# Side-chain requirements of a minibinder against a Corynebacterium IrrE N-terminal-like domain

The starting design was a 68-residue helical minibinder, modelled with its second helix lying against an IrrE N-terminal-like domain-containing protein from Corynebacterium. All structures and changes in binding were computed, and none was confirmed experimentally.

Target sequence: MIDALIDVAEARGYQVRWHLGGPKAAWLPHQRAVTLRHGMSDADTLCALAHELGHAHYGDPPGCDPACEQRADRFAARLLISPVEYAAAERAYGPHAAHIAHELGVTVHLVHVWRTMTHIQITA

Starting binder: SEEELEALYQAILRARPLIDFDDAEEAQLFLGLLLRVRFAIITGAETAEEIEARPEYQEFRRIVDAGQ

Here is the predicted structure of the unmutated complex.
């Protein structure tokens, strides 16, 4: 998954750069680059890259406001969570977000974001 | 077109039962193609024809055809 998303980003002319320490990820619009912190889980890395590609897609400035962050989260959710695969995971493993996130290889946060977009709510 | 990309997505997804998920390379190839098509649907980055011309799609086809 992560290698495929990196390849797609590079095909669009974005650079993907890795660093030790510092922030999880960043979008650097003047360099057309996304940065990722080394050593994160696969799910965290994938979701972080997808989020920053959201900023790239919308042309967001560095350090954008909460609405801009929410838009990038919604882009990542659309990219990484398909309705068909979500429905299959829910049918097989039940409606709990943590189980679905584990099955889909994404963060629990991103499952919650996806649910707000599709108006799916699970009462815990 | 978006219709062609949606059709390509569904065609790749229908091949899921033929993928050996215990083979990490085969699983990543399949999941990566699904991801590439979704990215194209959302952004318009590639057409269905462009994705079908890629070496990773041709390798996916070989695996699927061998499994039938």
């Amino acid at each position: 998954m992560i290698d495929a998303l990196i390849d797609v980003a590079e095909a669009r002319g974005y650079q993907v750069r890795w660093h030790l320490g510092g922030p999880k990820a960043a979008w650097l619009p003047h360099q057309r680059a996304v940065t990722l912190r080394h050593g994160m889980s696969d799910a965290d890395t994938l979701c972080a890259l997808a989020h920053e590609l959201g900023h790239a897609h919308y042309g967001d400035p560095p350090g954008c406001d909460p609405a801009c962050e929410q838009r990038a989260d919604r882009f990542a959710a659309r990219l990484l969570i398909s309705p068909v695969e979500y429905a299959a995971a829910e049918r097989a493993y039940g409606p709990h977000a943590a189980h679905i996130a584990h099955e889909l290889g994404v963060t629990v946060h991103l499952v919650h974001v996806w649910r707000t977009m599709t108006h799916i709510q699970i009462t815990a | 077109s978006e219709e062609e990309l949606e059709a390509l997505y569904q065609a790749i997804l229908r091949a899921r039962p033929l993928i050996d998920f215990d083979d990490a390379e085969e699983a990543q190839l399949f999941l990566g193609l699904l991801l590439r098509v979704r990215f194209a649907i959302i952004t318009g980055a590639e057409t269905a024809e462009e994705i079908e011309a890629r070496p990773e799609y041709q390798e996916f086809r070989r695996i699927v055809d061998a499994g039938q």

Binder residues Leu31, Leu35, Phe39, Ile42 and Thr43 covered a largely hydrophobic surface that included target Met1, Ala4, Leu5, Val8, Phe75 and Leu79. Binder Arg38 hydrogen-bonded to the target backbone, and binder Arg36 and Arg54 paired with target Asp7. From the binder's first helix, Tyr9 and Leu13 reached target Ser82 and Val84, respectively. Each candidate was made from, and compared with, the best design so far, termed the parent.

## Candidate 1

Following p.Leu13Asp/p.Arg38Tyr, the binder was predicted to bind far less tightly. It could not be placed reliably, so its contacts were unknown. Putting a charge beside hydrophobic target Val84, or removing the arginine that bonded to the backbone of target Arg78 and Leu79, might have been responsible.

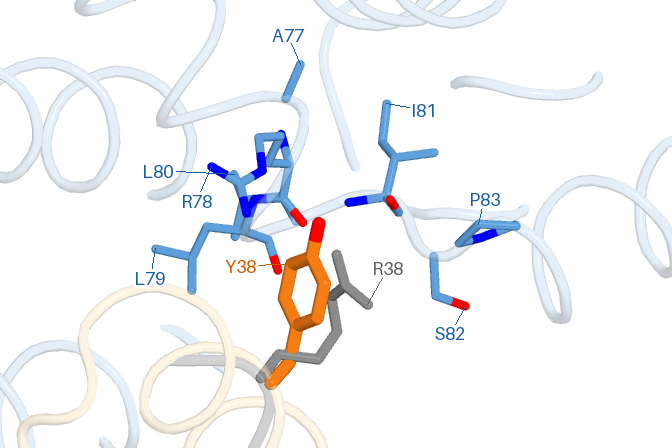
The p.Arg38Tyr swap laid onto the parent's pose, with the old side chain gray, the new one orange and target Ala77 through Pro83 blue. The close-ups each come from a single predicted structure, whose polar contacts are dashed; the text goes by what most predictions agree on, which may be fewer bonds.

## Candidate 2

In the p.Arg38Asn/p.Ala45Glu variant, predicted recognition of the target was poorer than in the parent. Binder Asn38 retained hydrogen bonds to the backbone of target Arg78 and Leu79, while Glu45, in a binder loop, added a salt bridge and a backbone hydrogen bond to alanine's contact with target Arg12. These apparently favorable contacts did not explain the decline.

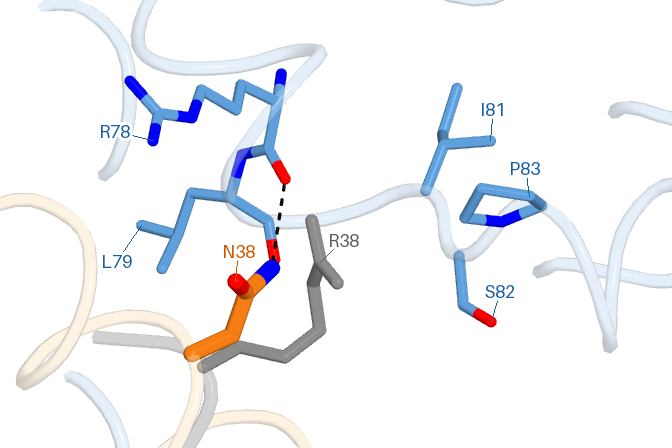
The p.Arg38Asn swap beside target Arg78, Leu79 and Ser82.

## Candidate 3

The computed consequence of p.Leu31Phe was essentially preserved binding. Both side chains rested against target Met1 from the second helix, suggesting that the ring offered this flexible, nonpolar partner little that leucine did not. The parent was retained.

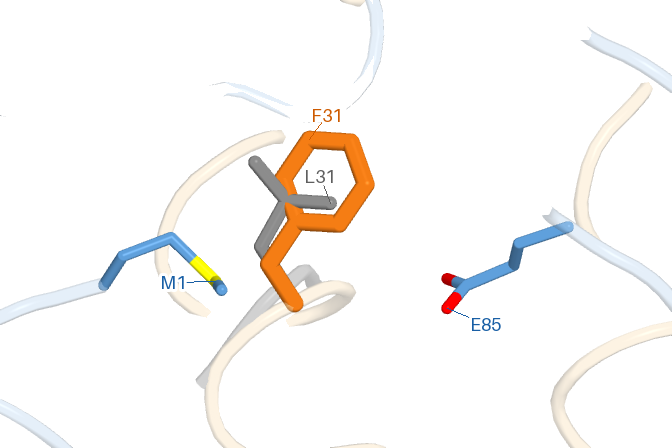
The p.Leu31Phe swap with target Met1 and Glu85.

## Candidate 4

The modelled outcome of p.Leu34Lys was a more stable complex. Leucine at this second-helix position had only grazed target Glu85, whereas lysine lay against it and formed a salt bridge. Giving the carboxylate a complementary charge probably accounted for the gain, and Lys34 was carried forward.

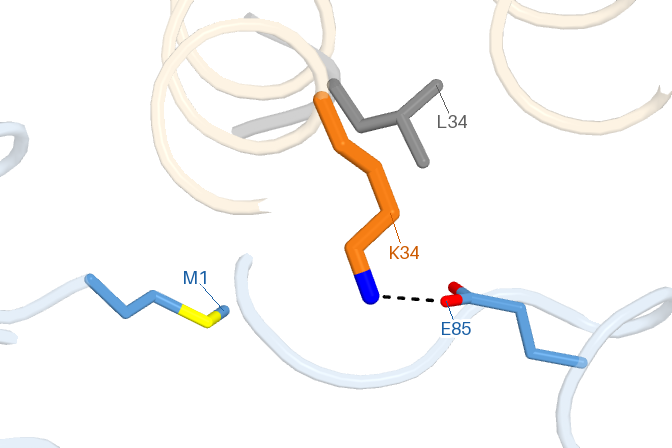
The p.Leu34Lys swap with target Met1 and Glu85.

## Candidate 5

Per the model, p.Leu35His/p.Arg38Leu probably lowered affinity greatly. No dependable binding arrangement emerged. Polar histidine may have suited the hydrophobic patch of target Met1, Ala4, Leu5 and Leu79 poorly, and a leucine side chain could not reproduce arginine's hydrogen bond to the backbone of target Arg78.

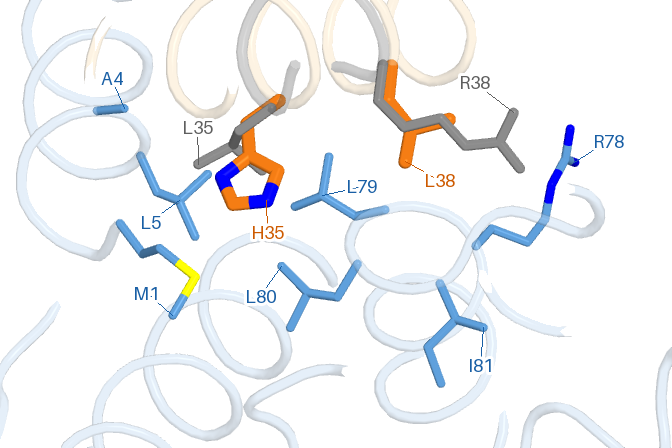
The p.Leu35His/p.Arg38Leu swaps near target Met1, Ala4, Leu5, Arg78 and Leu79.

## Candidate 6

The binder was changed by p.Gln28Arg, and predicted binding was enhanced. On the second helix, glutamine had hydrogen-bonded to the backbone of target Met1. Arginine instead lay along target Asp3 and formed a salt bridge with Asp7, an acidic stretch that plausibly favored a long, positive side chain. The new parent carried Arg28 and Lys34.

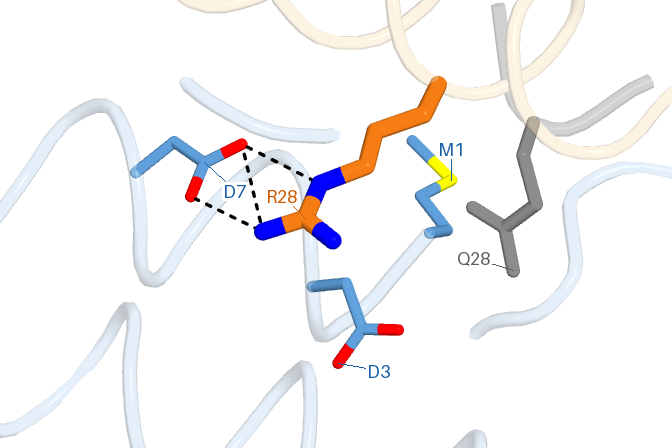
The p.Gln28Arg swap with target Met1, Asp3 and Asp7.

## Candidate 7

Following p.Lys34Leu/p.Leu35Asn, the binder was expected to hold the target far less tightly. Its placement was too uncertain to assign contacts. The swaps removed the charge paired with target Glu85 and put a polar amide where leucine had covered target Met1, Ala4 and Leu5; either could have contributed.

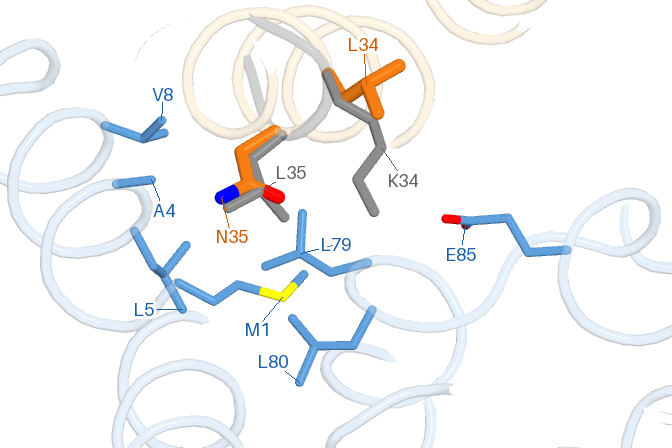
The p.Lys34Leu/p.Leu35Asn swaps laid onto the parent's pose, near target Met1, Ala4, Leu5 and Glu85.

## Candidate 8

In the p.Arg38Asn variant, modelled recognition roughly equalled that of the parent, which was retained. Asparagine kept arginine's hydrogen bond to the backbone of target Arg78 and added one to that of Leu79, suggesting that hydrogen bonding mattered more here than charge. Binder Tyr9 lost its bonds to target Ser82 and Glu85 without net cost. The result cast suspicion on p.Ala45Glu in candidate 2, although the parents differed.

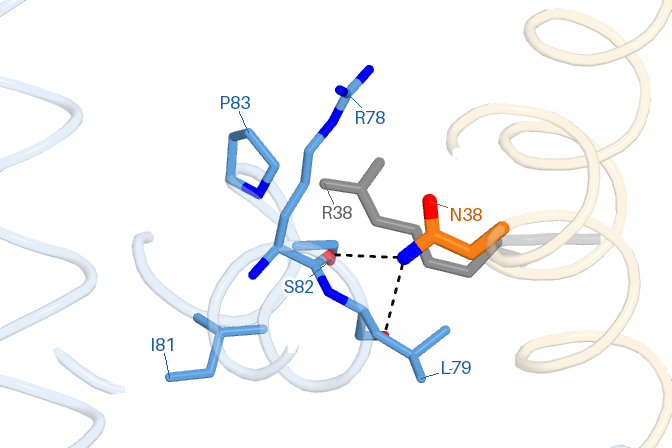
The p.Arg38Asn swap near target Arg78, Leu79 and Ser82.

## Candidate 9

The predicted consequence of p.Leu31Phe, now alongside binder Arg28 and Lys34, was again little change in binding. Phenylalanine maintained the contact with target Met1, while binder Leu35 lost its own. The site appeared to tolerate extra bulk without rewarding it, and Leu31 stayed.

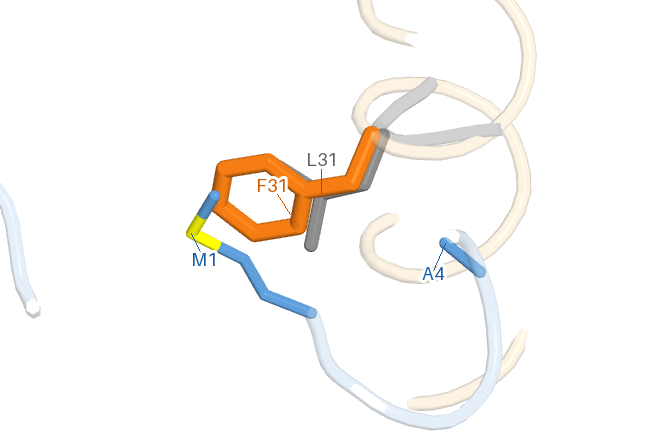
The p.Leu31Phe swap with target Met1 and Ala4.

## Candidate 10

The computed outcome of p.Arg28Ser/p.Lys34Leu was a much less stable complex. Serine merely brushed target Met1, and leucine found no lasting partner. The loss of the salt bridges from these positions to target Asp7 and Glu85 probably outweighed the contacts gained elsewhere with target Val8 and Leu79.

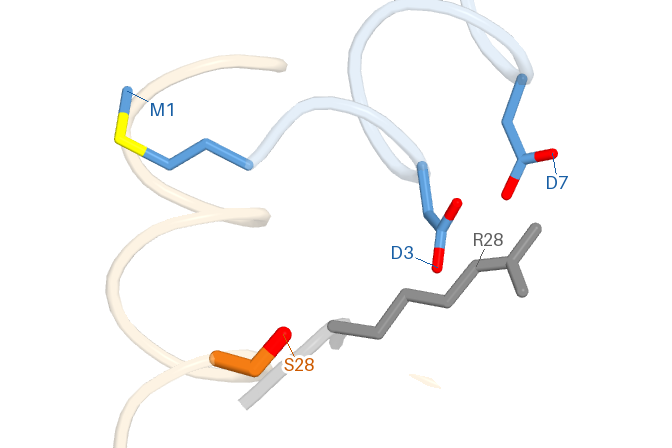
The p.Arg28Ser swap with target Met1, Asp3 and Asp7.

## Candidate 11

According to the model, p.Leu13Arg probably lowered affinity. Like leucine, arginine reached target Val84 and Glu85 from the first helix, but it gained no salt bridge, and binder Tyr9 lost its hydrogen bond to target Ser82. A nonpolar side chain may have been a better neighbor for the valine.

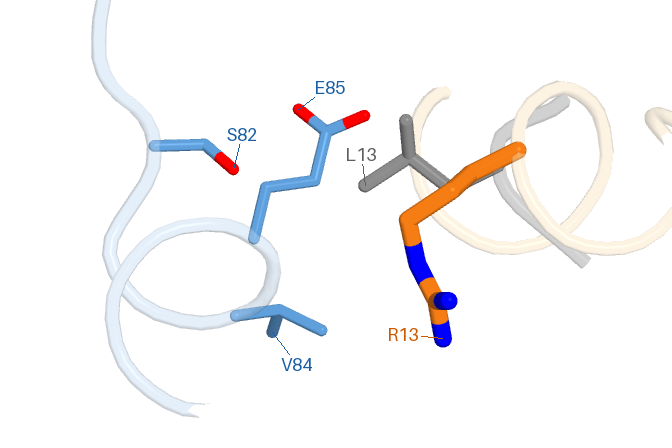
The p.Leu13Arg swap with target Ser82, Val84 and Glu85.

## Candidate 12

The binder was altered by p.Lys34Gly, and predicted binding was impaired. Glycine made no persistent target contact, so the salt bridge to target Glu85 disappeared, as did the bond from binder Tyr9 to target Ser82. This supported a role for the charge, although glycine may also have loosened the helix.

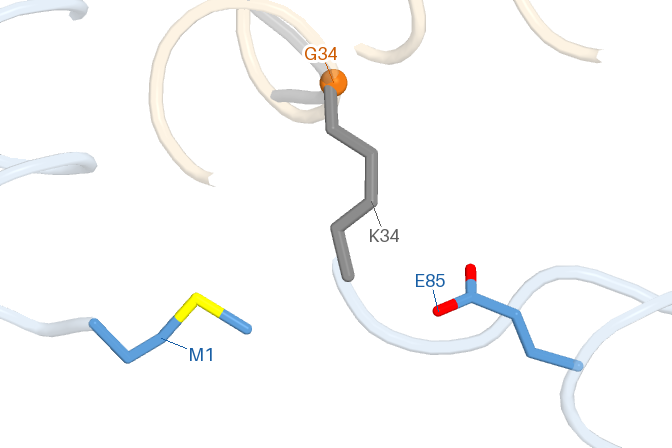
The p.Lys34Gly swap with target Met1 and Glu85.

## Candidate 13

Following p.Arg28Leu/p.Phe39Tyr, the binder was predicted to bind about as tightly as the parent. Leucine gave up the salt bridge to target Asp7 but lay against Asp3 and Ala4. Tyrosine kept phenylalanine's contacts with target Val8, Arg12, Phe75 and Leu79. Either leucine's packing or the tyrosine might have offset the lost charge; neither swap was retained.

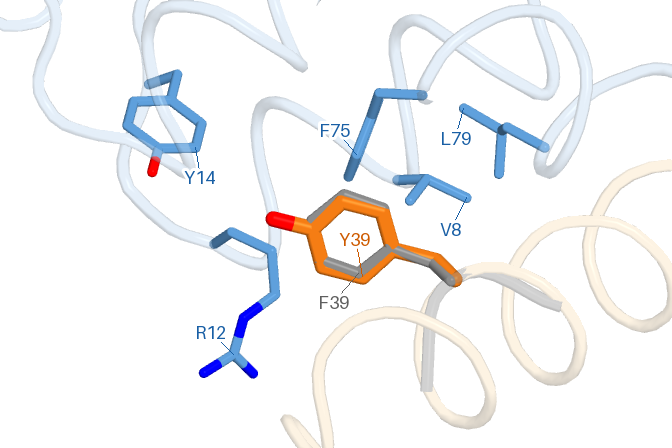
The p.Phe39Tyr swap among target Val8, Arg12, Tyr14, Phe75 and Leu79.

## Candidate 14

In the p.Phe39Ile variant, computed recognition was poorer than in the parent. Isoleucine still met target Arg12 and Leu79 but no longer reached Val8 or Phe75. Its branch close to the backbone may have fitted this helical site poorly despite its hydrophobicity.

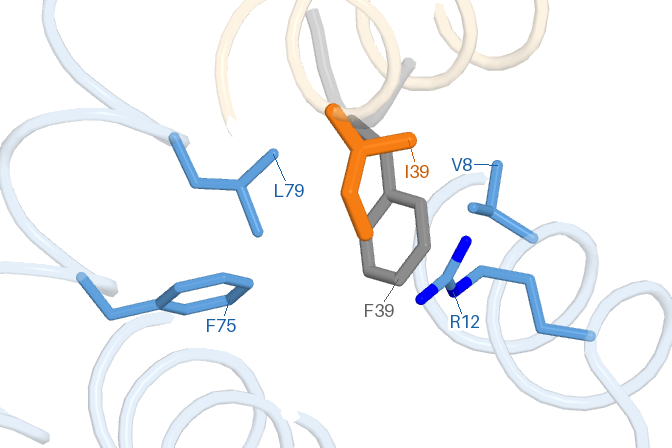
The p.Phe39Ile swap among target Val8, Arg12, Phe75 and Leu79.

## Candidate 15

The modelled consequence of p.Lys34Asn/p.Arg38Glu was greatly weakened binding. The binder shifted, with its Glu38 touching target Phe75 and forming a salt bridge with target Arg78. Binder Asn34 only skimmed target Leu79. The new ion pair apparently could not compensate for losing the bridge to target Glu85, the backbone bond to target Arg78 and the hydrogen bonds of binder Tyr9.

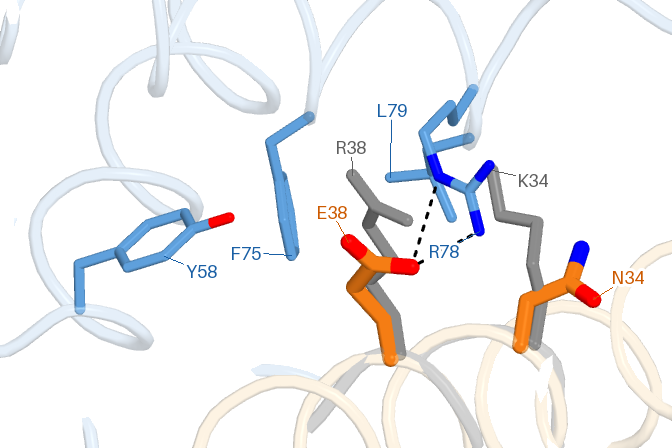
The p.Lys34Asn/p.Arg38Glu swaps, with the parent laid onto the new pose, near target Tyr58, Phe75, Arg78 and Leu79.

## Candidate 16

The predicted outcome of p.Leu13His/p.Arg28Asn was a destabilized complex. Histidine kept leucine's contact with target Glu85 but lost Val84. Asparagine replaced arginine's salt bridge with hydrogen bonds to target Asp7 and the Ala4 backbone. Reduced hydrophobic contact and lost charge pairing were both plausible causes.

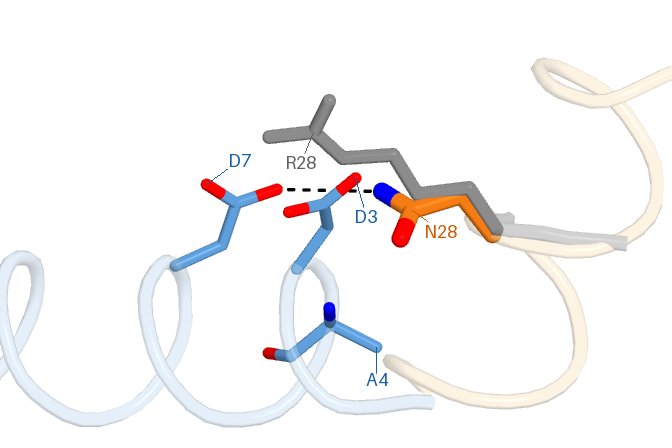
The p.Arg28Asn swap with target Asp3, Ala4 and Asp7.

## Candidate 17

Per the model, p.Ser1Gly/p.Phe39Leu probably boosted affinity. Neither serine nor glycine at the binder's N-terminus engaged the target consistently. Leucine kept phenylalanine's contacts with target Phe75 and Leu79 but lost Val8 and Arg12, so contacts alone did not explain the gain. Leucine may have fitted more comfortably, although its contribution was not isolated. Both swaps passed into the new parent.

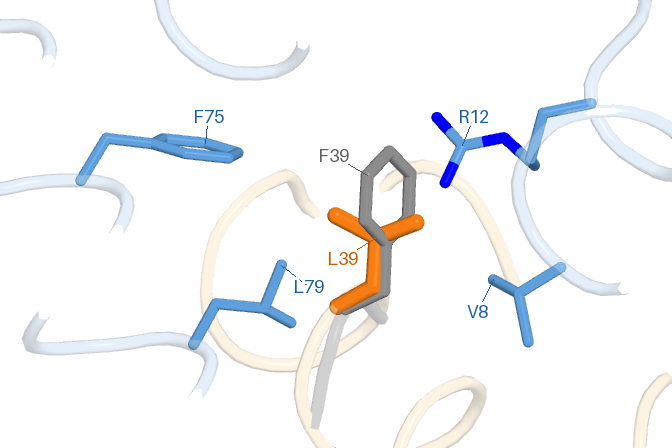
The p.Phe39Leu swap among target Val8, Arg12, Phe75 and Leu79.

## Candidate 18

The binder was changed by p.Arg28Gln/p.Glu56Asp, and computed binding was impaired. Glutamine touched target Asp3 and Ala4 but offered Asp7 a hydrogen bond in place of a salt bridge. Binder position 56, on the fourth helix, had no stable target contact before or after, making the lost charge the likelier cause.

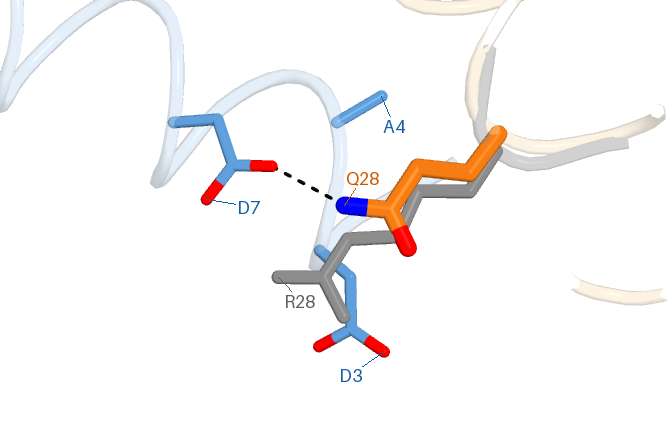
The p.Arg28Gln swap with target Asp3, Ala4 and Asp7.

## Candidate 19

Following p.Arg28Ala, the binder was expected to bind less tightly. Alanine made only glancing contact with target Ala4 and reached neither Asp3 nor Asp7. This isolated swap supported the inference that arginine's reach and charge suited the acidic patch.

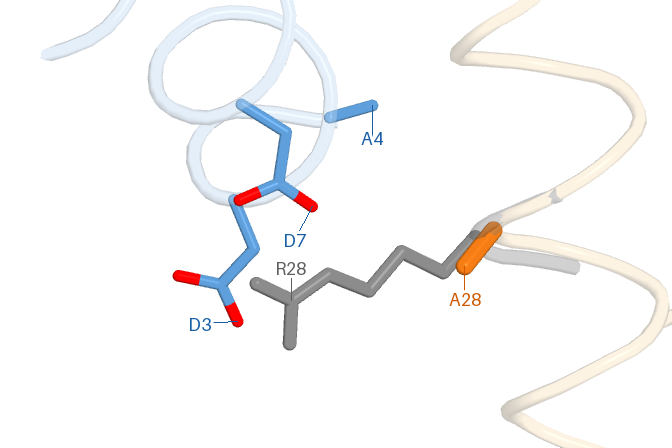
The p.Arg28Ala swap with target Asp3, Ala4 and Asp7.

## The resulting design and the target's preferences

The best design was candidate 17, which carried p.Ser1Gly/p.Gln28Arg/p.Leu34Lys/p.Phe39Leu. It was predicted to bind far better than the starting design, and its interface was modelled with confidence.

Final binder: GEEELEALYQAILRARPLIDFDDAEEARLFLGLKLRVRLAIITGAETAEEIEARPEYQEFRRIVDAGQ

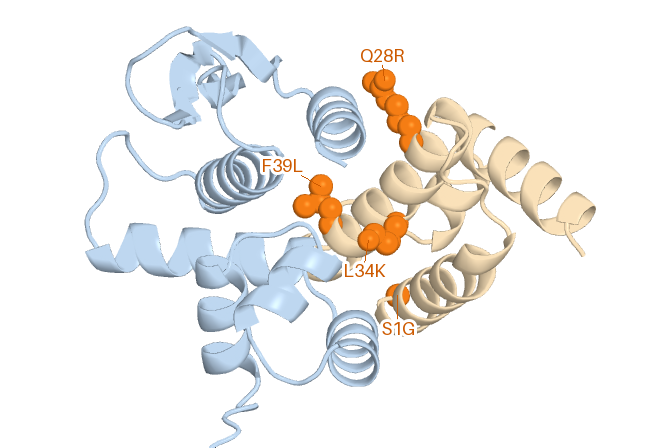
The final complex, with the target pale blue, the binder pale orange and side chains differing from the start as orange spheres.

The predictions favored a second helix that combined a hydrophobic face with flanking positive charges. Binder Leu31 covered target Met1, binder Leu35 met target Ala4 and Leu5, and binder Leu39 and Ile42 lay against target Phe75 and Leu79. At the margins, binder Arg28 paired with target Asp7, and binder Lys34 with target Glu85. Binder position 38 appeared to need a hydrogen-bond donor able to reach the target backbone at Arg78, either arginine or asparagine, while position 13 favored leucine beside target Val84. Binder Tyr9 bonded to target Ser82 and Glu85, and binder Thr43 touched target His57 and Phe75, but these, like Ile42, were never varied.

Among single binder swaps, the predictions disfavored arginine at 13, alanine at 28, glycine at 34 and isoleucine at 39, and found no benefit in phenylalanine at 31. Less certainly, because the swaps came in pairs, they argued for avoiding aspartate or histidine at 13, neutral polar residues at 28 and 35, tyrosine, leucine or glutamate at 38, and glutamate at 45.